The target is the ricin B lectin domain-containing protein of Zophobas morio.

Target sequence: MATASANVLHQTTQEDSIVIRSEKNDMVLTASSDSVFLERYNSSSSAQIWLVQSTLYGKIIVNVSNRKVLDVEGGAKTNNWITISRKGESTSQFWNINPDGTITNAGTNLALDVNMCNKLKLYPKHGKANQRFPIQLKNF

Starting minibinder sequence: MDLWIYRVTLEGNEATVVVEIDGRRRTKRFRLSDREAEELRRAMGEDPDSMITIFRLIRRKLR

Computed backbone of the complex, before any changes:
């Protein structure tokens, strides 16, 4: 079974897996290959399920379908695009999932932001609907 | 139950939560015990798993 490594990650994620919705358009963060985009919620899609793992530097947000982590292309800077990449040690891969509904880069406090074309970028935090991401816990 | 958590605030022992339950957005207020309020306050400020802890607390309170 080529999923032995996946089994370890799979077992870790079953109680802490989430779906991440945009309050702007009600679509959810969805992984595809090396990209992340917003797509209509599909409760059967593992590409829409994210494992949240705590570290000393913030949270790593791991996609269940491909084990890549939420990241910022080019580093955690204003207007850089949100991507997924192999887990590493870059500060662009550490996040906070905040009680006000925002998801912010832990090192910079820049926020996950849905722009006017419904693409995901990093942007100064203002907490409006295009920076608010309701979550659902996927334990079953 | 199809539960989404949008936002949480805590004032004293009263949590105010914006949620969506089975497609309907609602604002719920929960009176918490001192232990529950301490747990939520810690999760909101210092706990690295804070939103997941908050989600679990709120789901318990909705039952």
């Amino acid at each position: 079974m080529a999923t032995a490594s996946a089994n370890v990650l799979h077992q870790t994620t079953q109680e802490d897996s989430i779906v991440i919705r945009s309050e702007k358009n009600d679509m959810v963060l969805t992984a595809s290959s090396d990209s992340v985009f917003l797509e209509r919620y599909n409760s059967s899609s593992s590409a829409q399920i994210w494992l949240v793992q705590s570290t000393l530097y913030g949270k790593i947000i791991v996609n269940v379908s491909n084990r890549k982590v939420l990241d910022v292309e080019g580093g955690a800077k204003t207007n850089n695009w949100i991507t997924i990449s192999r887990k590493g040690e870059s500060t662009s891969q550490f996040w906070n999932i905040n009680p006000d509904g925002t998801i912010t880069n832990a090192g910079t406090n820049l926020a996950l932001d849905v722009n006017m074309c419904n693409k995901l970028k990093l942007y100064p935090k203002h907490g409006k609907a295009n920076q608010r991401f309701p979550i659902q816990l996927k334990n079953f | 139950m199809d539960l989404w958590i949008y936002r949480v605030t805590l004032e004293g022992n009263e949590a105010t939560v914006v949620v969506e339950i089975d497609g309907r957005r609602r604002t719920k207020r929960f009176r918490l015990s001192d232990r529950e309020a301490e747990e939520l306050r810690r999760a909101m400020g210092e706990d690295p798993d804070s939103m997941i802890t908050i989600f679990r607390l709120i789901r318990r309170k909705l039952r």

All structures, and all verdicts on whether a change raises, lowers or preserves binding, are computed rather than measured.

The model says D49->M, in the binder's second helix, leaves the interface about as strong as in the starting design, our first template. The aspartate hydrogen-bonds to target S54, whereas methionine lies against target I97, N98 and P99. One kind of contact seems to pay for the other, and the template stays.

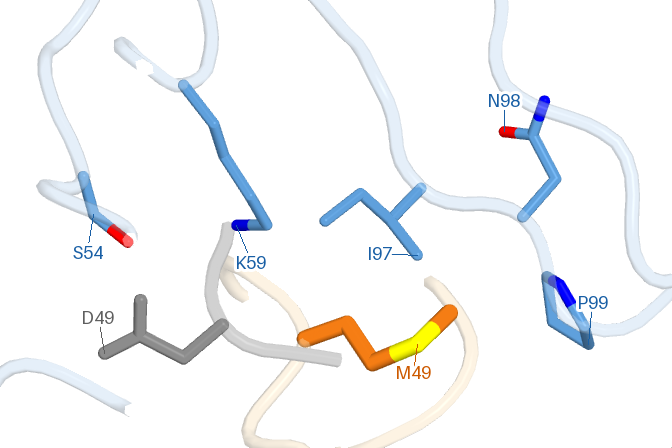
D49->M near target S54, K59 and I97 to P99, with the old side chain gray, the new one orange and target residues blue. Dashes in these pictures mark polar contacts in a single prediction; the description keeps to bonds found in a majority of the models.

The variant R25->K, in the binder's third strand, gives predicted affinity parity. Lysine retains the positive charge and the salt bridge to target E23, so either base appears to serve. The template keeps R25.

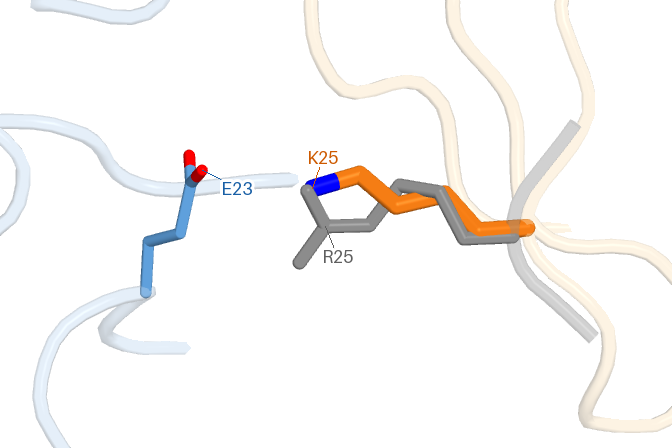
R25->K beside target E23.

D47->P, in the second helix, has a roughly neutral influence on predicted binding. The aspartate only grazes target K59 and proline makes no lasting contact, so little is given up or gained. The template is unchanged.

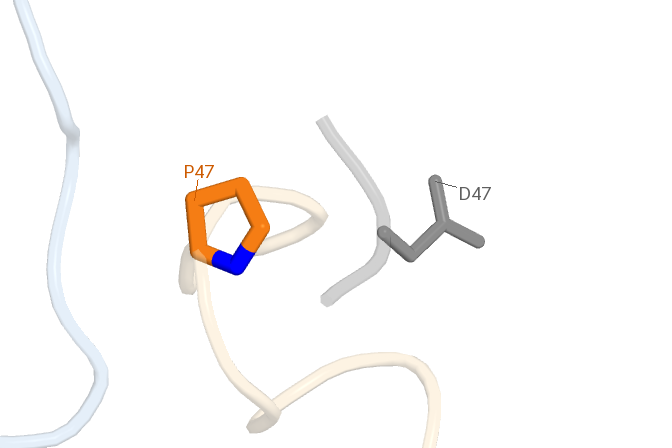
D47->P, with the old binder laid onto the new pose and no target residue near enough to draw.

The model says R7->V with R59->N greatly weakens the interface. In the binder's first strand, R7 forms a salt bridge with target E23 and rests against target D100 and R132, while valine reaches only D100. In the second helix, asparagine loses R59's faint touch on target L137 and F140. R7 is the likelier culprit, though this pair cannot establish that. Neither substitution is kept.

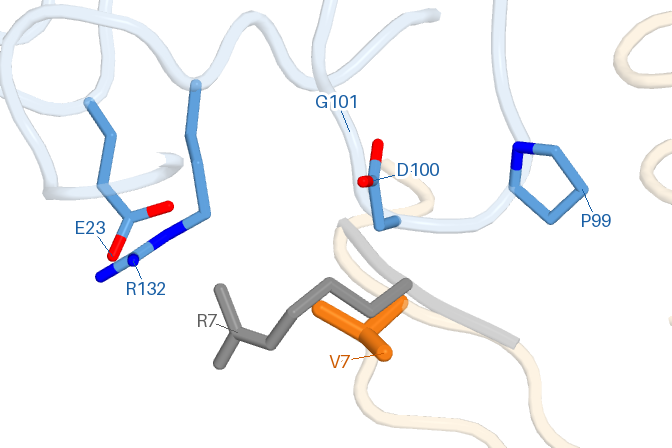
R7->V among target E23, D100 and R132.

The variant R7->V alone brings a large predicted affinity loss, so this substitution is enough to explain the previous result. Again only the contact with target D100 survives. Arginine's reach and its pairing with target E23 apparently outweigh any repulsion from nearby target R132. R7 stays.

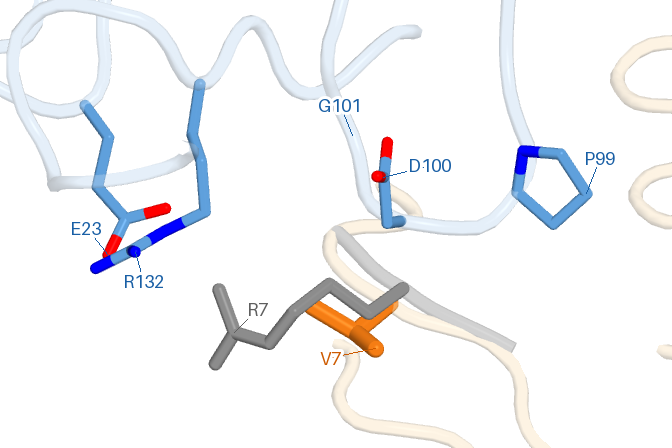
The single substitution R7->V, with target E23, D100 and R132.

Together, E20->Y and D47->E strongly disfavor predicted binding. E20, in the binder's second strand, forms a salt bridge with target R21, which tyrosine cannot do, while D47 hardly engages the target. The model cannot place this variant reliably, so there are no new contacts to interpret, and neither substitution can be blamed alone. Both are dropped.

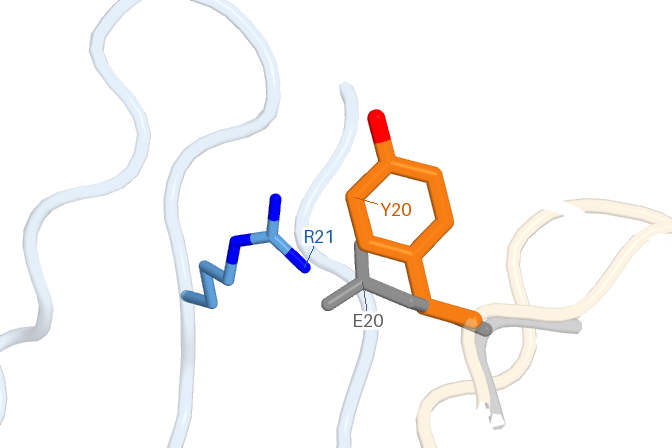
E20->Y beside target R21.

The model says D47->Y strengthens the interface. Where aspartate only brushed target K59, tyrosine lies across target I97, N98 and P99. A broad ring can plausibly cover this patch as aspartate and proline cannot. Neighboring contacts shift too: binder P48 gains target I97, binder M51 trades I97 for target L137, and binder I52 and F55 lose target D16 and I135, respectively. This variant becomes the template.

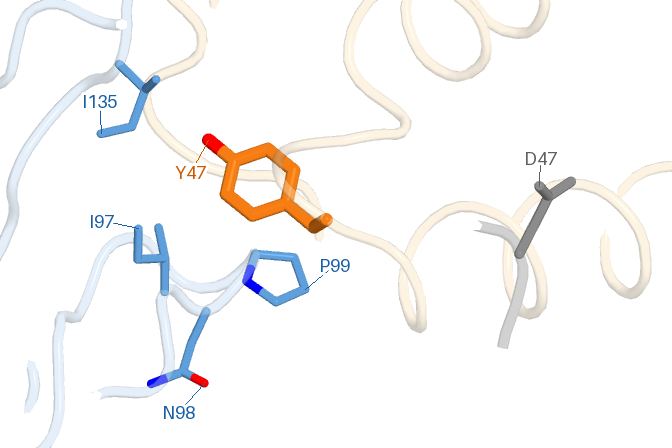
D47->Y with target I97, N98, P99 and I135, the old binder laid onto the new pose.

The variant combining P48->S and I52->R, both in the second helix, gives a predicted affinity gain. Serine stays against target K59, as proline did, and replaces packing against target I97 with a hydrogen bond to its backbone. Arginine keeps isoleucine's contact with target L137 and adds a salt bridge to target D16. Binder D49 also gains target K59 and binder F55 gains target I135 and Q136, while binder M51 loses L137. Either new polar bond could be helping, and both substitutions enter the template.

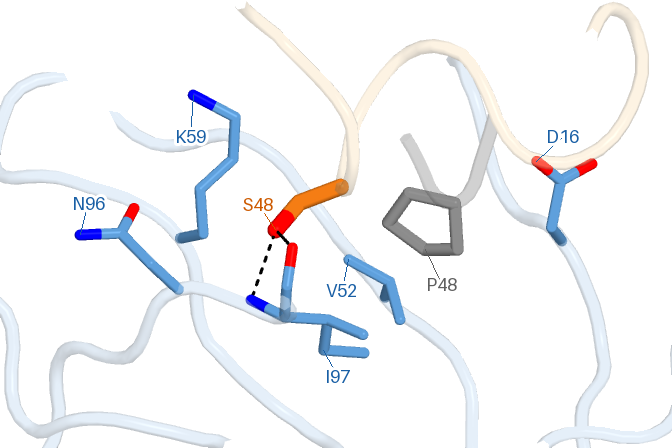
P48->S, with target D16, V52, K59, N96 and I97.

R7->L, in the first strand, strongly disfavors predicted binding. Like valine, leucine touches target D100 but loses target E23 and R132. Binder M44 and D49 also come away from target P99 and K59, respectively. A larger hydrophobic group apparently cannot stand in for a long, charged one, and the template keeps R7.

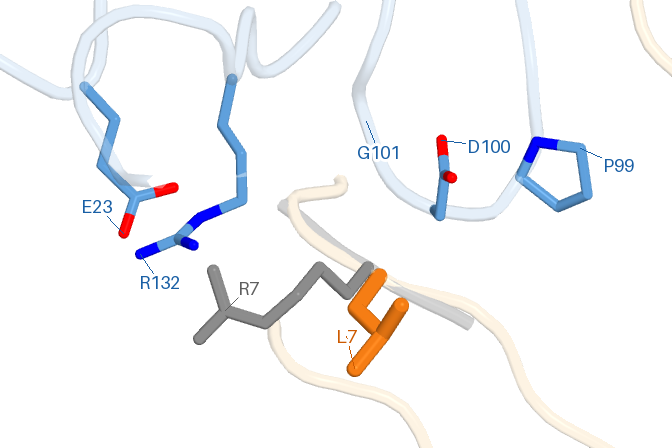
R7->L among target E23, D100 and R132.

The model says S48->F with R56->D, both in the second helix, greatly weakens the interface. Phenylalanine gives up serine's contact with target K59, hydrogen-bonds to target I97 through its backbone, and covers I97, N98 and P99. Binder Y47 leaves that same patch for target N96, suggesting that the two rings compete. Aspartate, meanwhile, loses R56's contact with target F140. Either change could be costly, and neither is kept.

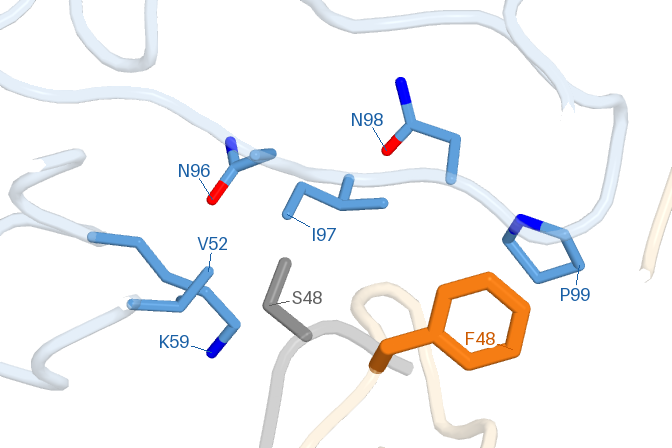
S48->F near target K59 and N96 to P99.

The variant E20->Q, in the second strand, shows predicted affinity parity. The salt bridge to target R21 becomes a hydrogen bond, so a neutral polar partner seems sufficient. Losing this charge is therefore unlikely to be the whole explanation for the earlier variant containing Y20. The template retains E20.

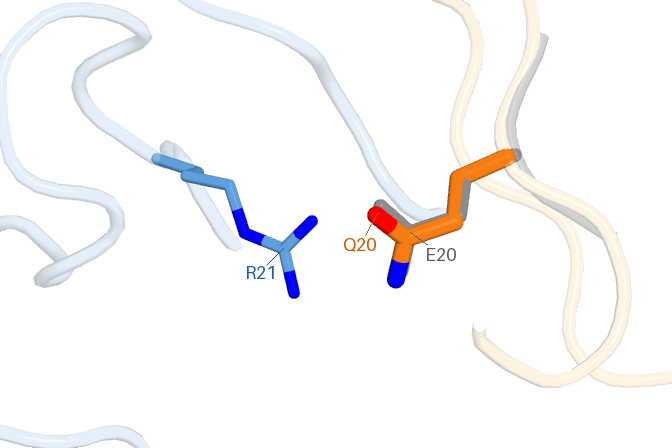
E20->Q beside target R21.

M51->L, in the second helix, favors predicted binding. In the current template, methionine only skims target I135 and L137, whereas leucine settles against target I18. Its compact, branched side chain probably fits this hydrophobic spot more snugly. L51 joins the template.

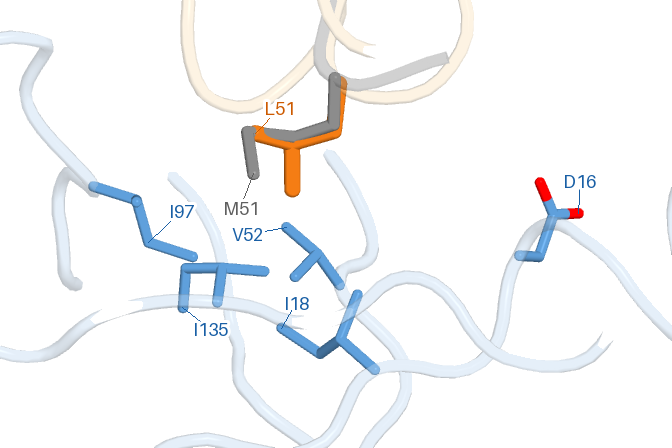
M51->L among target D16, I18, V52, I97 and I135.

The model says R52->Y leaves the interface about as strong as before. Tyrosine forfeits the salt bridge to target D16, keeps target L137 and adds target F140. The extra nonpolar contact may offset the lost ion pair, which is evidently not indispensable. R52 stays.

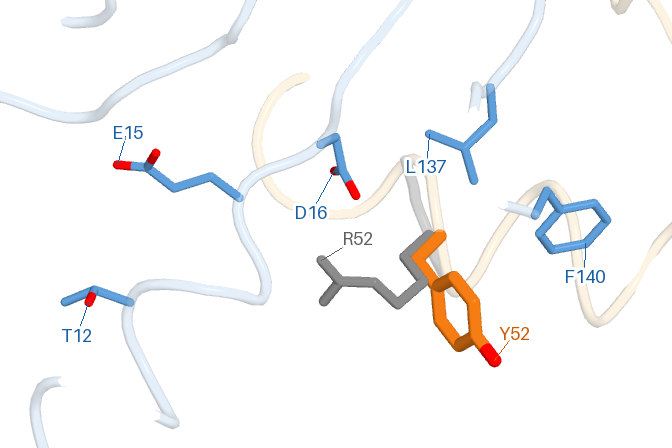
R52->Y with target D16, L137 and F140.

The variant carrying V8->I and R59->G gives predicted affinity parity. Binder position 8, in the first strand, hydrogen-bonds to target P99 backbone to backbone, which isoleucine does just as valine did. In the second helix, glycine gives up most of R59's contact with target F140. Unless the two effects cancel, neither matters much, and the template is unchanged.

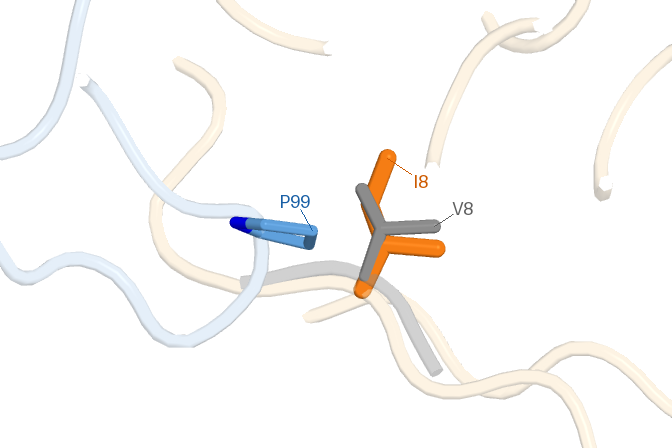
V8->I beside target P99.

Together, M1->F and I5->K strongly disfavor predicted binding. M1, at the binder's tip, has no lasting target contact, while I5, in the first strand, shares a backbone hydrogen bond with target I135. The model finds no trustworthy placement for the variant, so contacts cannot explain the loss. Lysine might unsettle the strand, but its effect is not separated from that of phenylalanine. Both are dropped.

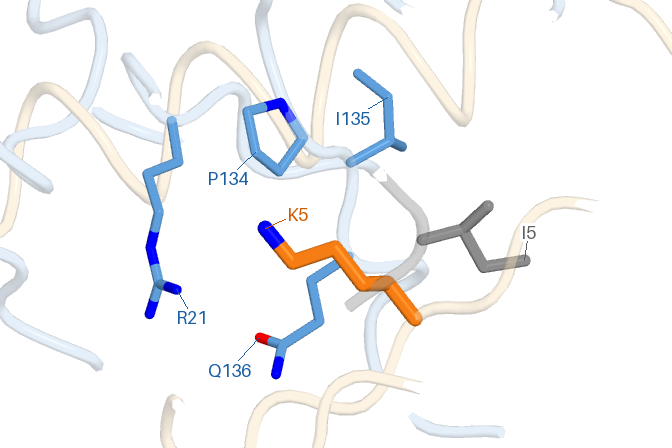
I5->K with target R21 and P134 to Q136, the variant laid onto the earlier design's pose.

The model says M1->Q leaves the interface essentially intact. Neither residue holds on to the target, and although neighboring binder D2 loses its hydrogen bond to target Q136, there is no clear cost. The template keeps M1.

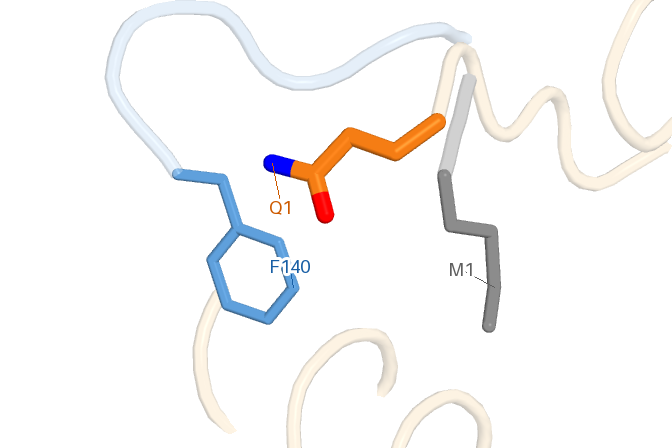
M1->Q with target F140.

The best design overall is the template carrying D47->Y, P48->S, M51->L and I52->R, all in the second helix. It is predicted to bind far better than the starting design, with a confidently modelled interface.

Final sequence: MDLWIYRVTLEGNEATVVVEIDGRRRTKRFRLSDREAEELRRAMGEYSDSLRTIFRLIRRKLR

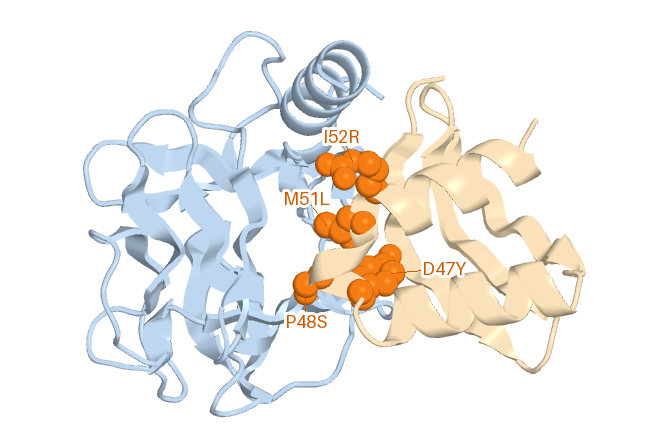
The final complex, with the target pale blue, the binder pale orange and side chains that differ from the start as orange spheres.

The predictions favor a binder that holds this target with both a strand and a helix. In the first strand, binder positions 5 and 8 make backbone hydrogen bonds to target I135 and P99, while binder W4 and Y6 lie around target R21 and P134, although these two rings are never varied. The clearest requirement is arginine at binder position 7, reaching target E23. Nearby, binder position 25 accepts arginine or lysine opposite E23, and position 20 accepts glutamate or glutamine opposite target R21.

Along the second helix, the predictions favor tyrosine at binder position 47 over target I97 to P99, and leucine at 51 against target I18, with the unvaried F55 covering target I135 to L137. Serine at 48 and arginine at 52 are favored as a pair, though tyrosine does about as well at 52.

Above all, the predictions argue against an aliphatic residue such as valine or leucine at binder position 7. They also disfavor F48 with D56, Y20 with E47, and F1 with K5, without showing which member of each pair is responsible.